# A minibinder for the Peptidase C80 domain of a Vibrio vulnificus toxin

Target sequence: PTADGGESRFDGQIIVQMENDDVVAKAAANLAGKHPESSVVVQIDSDGNYRVVYGDPSKLDGKLRWQLVGHGRDDSESNNTRLSGYSADELAVKLAKFQQSFNQAENINNKPDHISIVGCSLVSDDKQKGFGHQFINAMDANGLRVDVSVRSSELAVDEAGRKHTKDANGDWVQKAENNKVSLSW

Starting binder sequence: HYLSYEEMKKVFNKYGISIDEFAEDTRKGKISYNVIFNILKDVGIDVDPDYLVEDDDLNYDKLIELFEKKNPELGKKMREEKKKMKYFKQ

Backbone model:
């Protein structure tokens, strides 16, 4: 009786663009383009300040998710993966500041029911040391207890906003079961 | 149980199927599963929505496989077009 599919439907979303290179910007735009009337895209800086680059925050209503778009990169010195240059702890602090600023400036009191991390290779064989596991705990420590999804391998967003991982042949596929890791409370 | 109308419009247009007539049935840019899956059933694809639906969208790889069973030449063309898409690696 765990086949309840209710976790996937959201009434709105915030796409958090964490880097400004063309690849991240297009991925963020394409994710929003899948749900053009219920998406907001923000660009955030290192201080948690934000700028709305698409959509109308006042229309965010109901069950919401955040999608965090940035490059996953390994730090070879520490064997830790960083997302857009942040550790999980650093990102959680930044996102908590973002939420406070956004809610105050846009006069809303919403928080995400789910966070999808859109970045490569964010789960390791040692699951307690992977970015995703560290992040869900770091968010809770900052007052945001929320379920998180990540990918364990290469991840790309196509022109239609669909997420792909690579299969054994190196082809981009929408097969999430083996590469998507859902972390819940 | 709703899907993104704009995404469904794009998908069906690739197969020569217009869903413009259902634009007024949408709410907040979304269209019901029943409308979309009845259209799929009319073209010979009768599957459980839970098999195809991901993130208010149809899983394109699975859709290609289903069309390929009905029309192998179409399936091959769809796979070639998918390989030519741009992928923004994160």
């Amino acid at each position: 009786p765990t086949a309840d599919g209710g976790e996937s439907r959201f009434d709105g979303q915030i796409i958090v663009q964490m880097e400004n290179d063309d690849v991240v910007a297009k991925a963020a735009a394409n994710l929003a383009g899948k749900h053009p009337e219920s998406s907001v895209v923000v660009q955030i800086d290192s201080d948690g300040n934000y700028r709305v680059v698409y959509g109308d925050p006042s229309k965010l209503d109901g069950k919401l998710r955040w999608q965090l778009v940035g490059h996953g990169r390994d730090d070879s010195e520490s064997n830790n993966t960083r997302l857009s240059g942040y550790s999980a702890d650093e990102l959680a602090v930044k996102l908590a500041k973002f939420q406070q600023s956004f809610n105050q400036a846009e006069n809303i009191n919403n928080k995400p029911d789910h966070i999808s991390i859109v970045g490569c290779s964010l789960v390791s064989d040692d699951k307690q040391k992977g970015f995703g596991h560290q992040f869900i705990n770091a968010m809770d420590a900052n007052g945001l207890r929320v379920d998180v999804s990540v990918r364990s391998s290469e991840l790309a967003v196509d022109e239609a906003g669909r997420k792909h991982t690579k299969d054994a042949n190196g082809d981009w596929v929408q097969k999430a079961e083996n590469n998507k890791v859902s972390l819940s409370w | 149980h709703y899907l993104s109308y704009e995404e469904m419009k794009k998908v069906f247009n690739k197969y020569g199927i217009s869903i413009d007539e259902f634009a007024e049935d949408t709410r907040k840019g979304k269209i019901s599963y029943n409308v979309i899956f009845n259209i799929l059933k009319d073209v010979g694809i009768d599957v459980d929505p839970d098999y195809l639906v991901e993130d208010d969208d149809l899983n394109y790889d699975k859709l290609i496989e289903l069309f390929e069973k009905k029309n192998p030449e179409l399936g091959k063309k769809m796979r070639e077009e998918k390989k030519k898409m741009k992928y923004f690696k994160q």

The target was the Peptidase C80 domain of the multifunctional-autoprocessing repeats-in-toxin from Vibrio vulnificus, and the binder was a miniprotein of 90 residues. All structures were computed, so every effect on binding is a prediction, not a measurement.

## The site

The starting binder laid its C-terminal segment, Lys86 to Gln90, along target residues 154 to 159, making backbone hydrogen bonds and ending beside target His71 and Val118. An acidic binder loop, Asp55 to Asp57, met target Lys34, His35, Arg65 and Arg162. Just beyond it, binder residues 59 to 61 formed hydrogen bonds with target Gln174. Each variant was made from, and compared with, the best design so far, called the working design.

## Asp56Tyr

Asp56Tyr was predicted to impair binding severely and was discarded. The loop aspartate had rested against target His35, whereas the tyrosine variant could not be placed reliably on the target. A bulky, neutral ring may suit this basic neighborhood poorly, but there were no dependable contacts to confirm that.

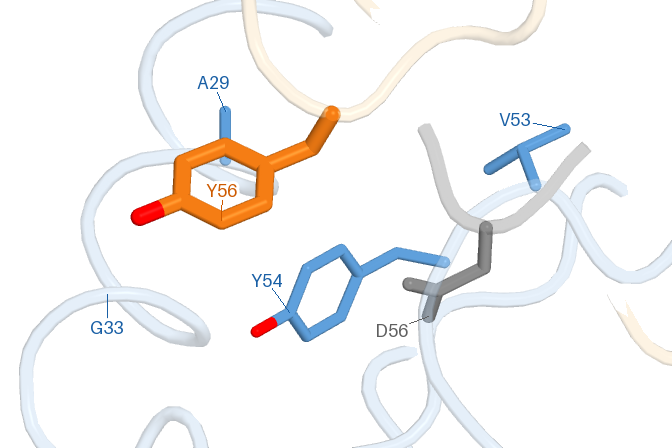
Asp56Tyr near target Ala29, Gly33, Val53 and Tyr54, with the old binder laid onto the new pose, the old side chain gray, the new one orange and target residues blue. These views use one predicted model apiece and draw its polar contacts as dashes; the discussion ignores those that don't recur across predictions.

## Gly29His

Predicted binding weakened with Gly29His, so glycine stayed. The backbone of this loop glycine had hydrogen-bonded to target Glu37; histidine instead lay against target Gly5 and bonded to its backbone. The binder shifted, its Ser4 and Glu7 losing contacts as its Thr26 and Arg27 gained others. Glycine may allow a loop shape that histidine adopts less easily.

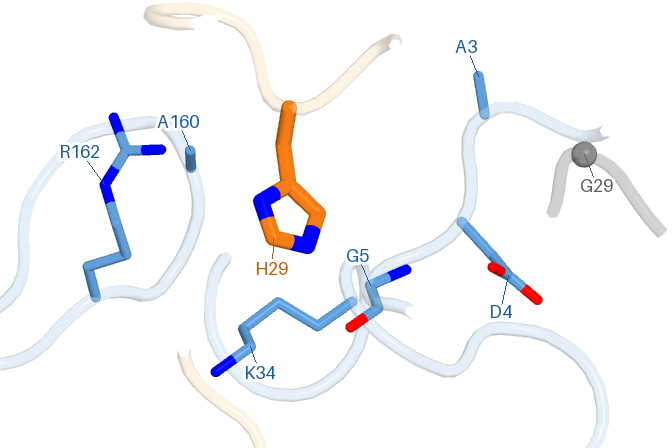
Gly29His near target Asp4, Gly5, Lys34 and Arg162, with the old binder superposed on the new pose.

## Val35Leu

Val35Leu was predicted to improve binding greatly, and this variant became the working design. Neither side chain, in the binder's third helix, made lasting contact with the target. The pose changed, however: binder Thr26 and Arg27 gained backbone hydrogen bonds to target Arg162, and Arg27 formed a salt bridge with target Glu159. Binder Ser4 and Glu7 released target Lys34, and Glu7 lost its salt bridge to target Arg162.

Leucine may have acted through the binder's internal packing. The same exchange of contacts had accompanied Gly29His, so it cannot alone explain the gain.

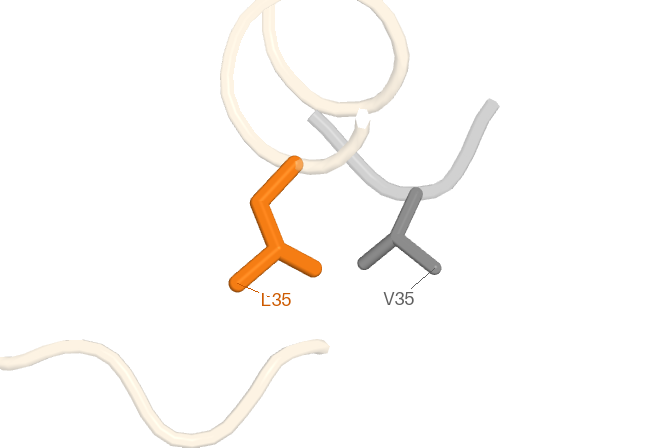
Val35Leu, with the old binder superposed on the new pose and no target residue near enough to draw.

## Asp57Ser

Asp57Ser brought a large predicted loss of binding and was rejected. The loop aspartate had formed a salt bridge with target Lys34, leaned on Arg162 and hydrogen-bonded to the backbone of Lys163. Serine only grazed Lys34 and Arg162, and the binder moved, losing the new contacts of its Thr26 and Arg27. The carboxylate probably anchored the loop between these basic side chains in a way a short, neutral hydroxyl could not.

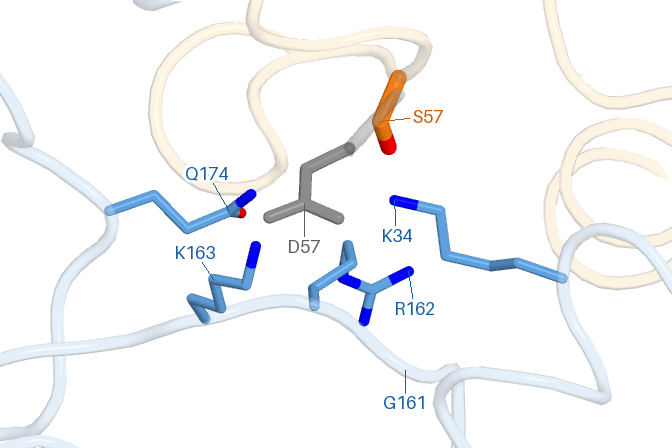
Asp57Ser among target Lys34, Arg162, Lys163 and Gln174.

## Asn34Lys

Asn34Lys was predicted to impair binding sharply and was not kept. Neither residue at this third-helix position engaged the target steadily. Elsewhere, binder Lys30 reached the target's N-terminus, while binder Asp55 and Asp56 lost salt bridges to target Arg9 and Lys34, respectively. The added positive charge may have disturbed the acidic loop indirectly, but no direct contact explained the result.

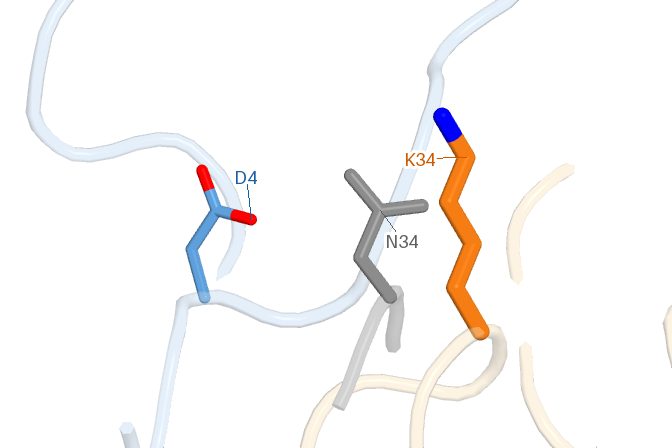
Asn34Lys with target Asp4.

## Phe88Tyr/Gln90Leu

Together, Phe88Tyr/Gln90Leu gave a slight predicted improvement in binding, and both were carried forward. In the binder's strand, Tyr88 preserved the packing against target Val23, Lys26 and Asp158 and the backbone pairing with Val157, though it no longer packed against Val157 or Glu159.

At the terminus, Leu90 kept backbone hydrogen bonds to target His71, Gly72 and Leu155, lost the one to Cys120, and newly reached Val24, Ala27 and Val69. This nonpolar pocket plausibly suits leucine better than a polar amide, although neither substitution was tested alone.

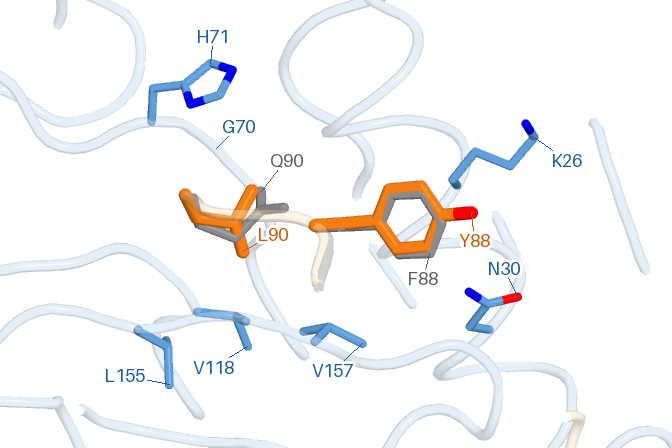
Phe88Tyr/Gln90Leu with target Lys26, His71, Val118, Leu155 and Val157.

## Pro49His

Pro49His left predicted binding about the same, and proline was retained. The loop proline had no persistent partner on the target, whereas histidine hydrogen-bonded to the backbones of target Gly5 and Gly6. Binder Arg27, Lys86 and Leu90 meanwhile lost backbone hydrogen bonds, which may have offset the gain.

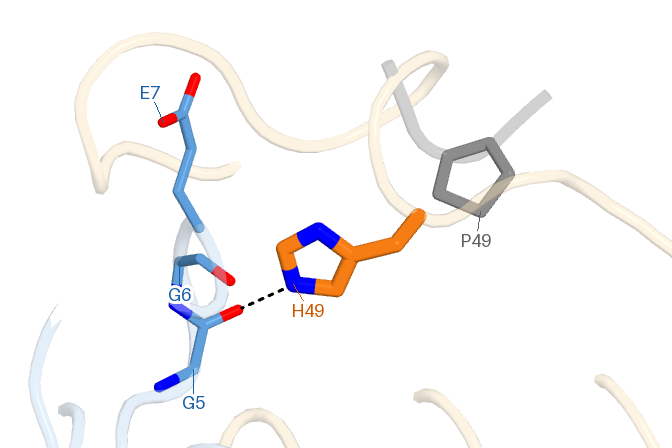
Pro49His beside target Gly5, Gly6 and Glu7.

## Met85Leu

Met85Leu was predicted to improve binding and entered the working design. Methionine, just before the binder's strand, had touched target Asp158. Leucine lay against both Asp158 and Glu159, and neighboring binder Lys86 gained a backbone-to-backbone hydrogen bond with Glu159. The branched, less flexible side chain may have steadied the start of the strand and extended its pairing.

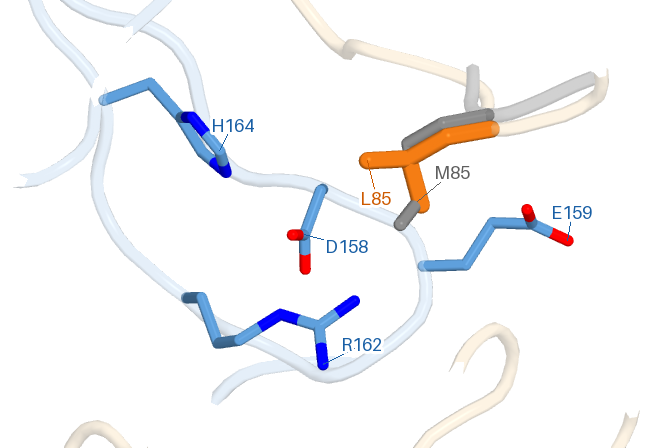
Met85Leu with target Asp158, Glu159, Arg162 and His164.

## Lys86Pro

Lys86Pro probably impaired predicted binding and was set aside. Proline still rested on target Glu159 but lacked the backbone hydrogen bonds that lysine had made to it, and binder Leu85 lost its contact there too. Proline has no amide hydrogen to donate, a likely handicap in a paired strand.

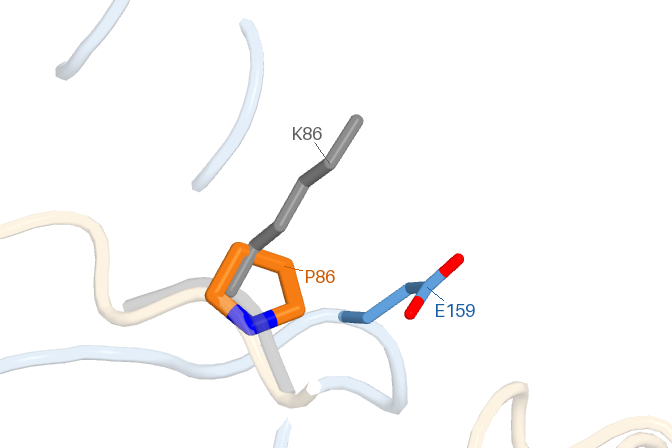
Lys86Pro beside target Glu159.

## Tyr88Asp

With Tyr88Asp, binding was predicted to suffer, so tyrosine remained. Aspartate kept only the contact with target Val23, giving up the packing against Lys26 and Asp158 and the backbone pairing with Val157. Phenylalanine and tyrosine had both supported those interactions, suggesting that an aromatic ring holds the strand in place. A negative charge near target Asp158 and Glu159 may have added to the cost.

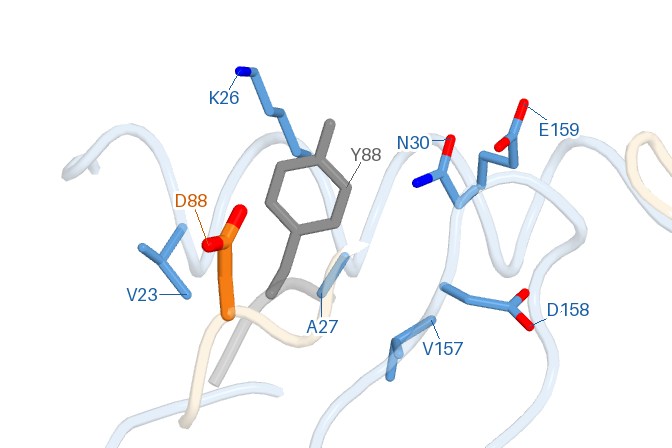
Tyr88Asp among target Val23, Lys26, Val157, Asp158 and Glu159.

## Asn59Gln

Asn59Gln made no appreciable difference to predicted binding and was not adopted. The loop asparagine had only brushed target Gln174 and Lys175, and glutamine had similarly faint contact with Gln174. Lengthening a peripheral amide apparently offered little.

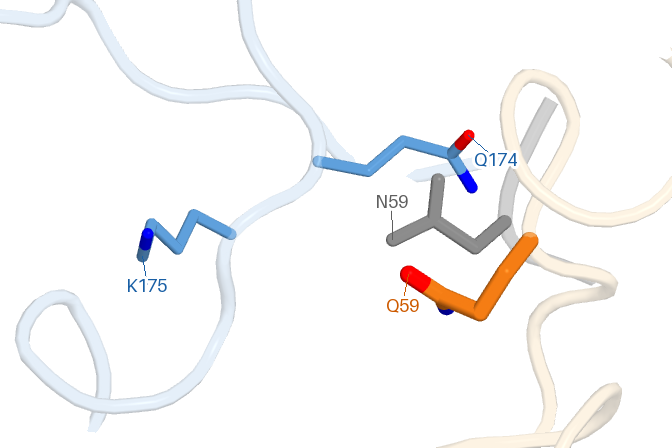
Asn59Gln near target Gln174 and Lys175.

## Tyr33His

Predicted binding was essentially unchanged by Tyr33His, and the working design stood. In the third helix, tyrosine had lain across target Asp4, Gly5 and Gly6. Histidine touched and hydrogen-bonded to target Gly5 and Glu7, while binder Leu90 lost its bond to target His71. The target's glycine-rich N-terminal loop may be pliable enough to accommodate either ring.

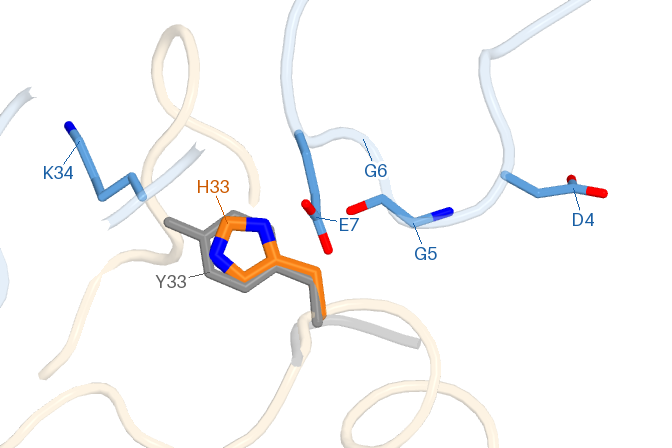
Tyr33His with target Asp4, Gly5, Gly6 and Glu7.

## Leu58Phe/Tyr60Leu

The Leu58Phe/Tyr60Leu variant was predicted to impair binding and was dropped. Both positions, in the loop and fourth helix respectively, kept their backbone hydrogen bonds to target Gln174. Leu60, however, lacked the tyrosine's packing against target Arg162, and binder Asp56 lost its salt bridge to target Lys34. Aromatic rings pair well with arginine, so losing that contact may have mattered, but the effect cannot be assigned to either substitution.

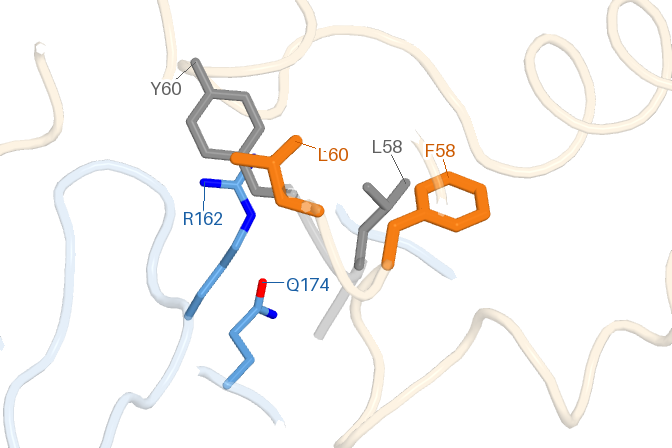
Leu58Phe/Tyr60Leu with target Arg162 and Gln174.

## Thr26Trp

Thr26Trp weakened predicted binding, and threonine was kept. Both residues, in the second helix, hydrogen-bonded to target Arg162 through their backbone. With tryptophan, though, binder Asp57 lost its packing against Arg162 and its bond to target Lys163. The large indole may have unsettled the acidic loop while adding no contact of its own.

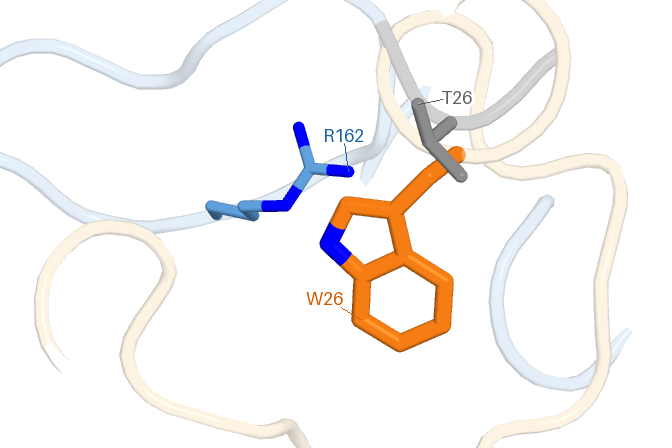
Thr26Trp beside target Arg162.

## The resulting design

The best design carried Val35Leu/Met85Leu/Phe88Tyr/Gln90Leu. It was predicted to bind far better than the starting binder, with a confidently modeled interface.

Final sequence: HYLSYEEMKKVFNKYGISIDEFAEDTRKGKISYNLIFNILKDVGIDVDPDYLVEDDDLNYDKLIELFEKKNPELGKKMREEKKKLKYYKL

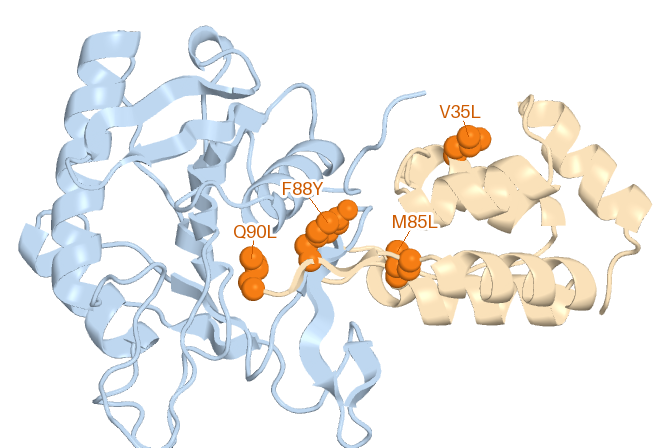
The whole final complex, with the target pale blue, the binder pale orange and the substituted side chains as orange spheres.

## What this target wants from a binder

The predictions favor a C-terminal segment whose backbone pairs with target Leu155, Val157 and Glu159. On the binder, they support leucine at 85, probably a residue with a backbone amide hydrogen at 86, and an aromatic ring at 88. Leucine at 90 fits the nonpolar pocket, although its slight predicted benefit was seen only together with Tyr88.

They also favor an acidic binder loop, with aspartates at 56 and 57 facing the basic patch of target Lys34, Arg65 and Arg162. Away from direct contact, the binder fared much better with leucine than valine at 35, and with asparagine than lysine at 34. Binder positions 33, 49 and 59 tolerated the substitutions tried.

The models argue against neutralizing binder Asp56 or Asp57, placing aspartate at 88 or bulky rings at 26 or 29, combining Leu58Phe with Tyr60Leu and, less certainly, putting proline at 86.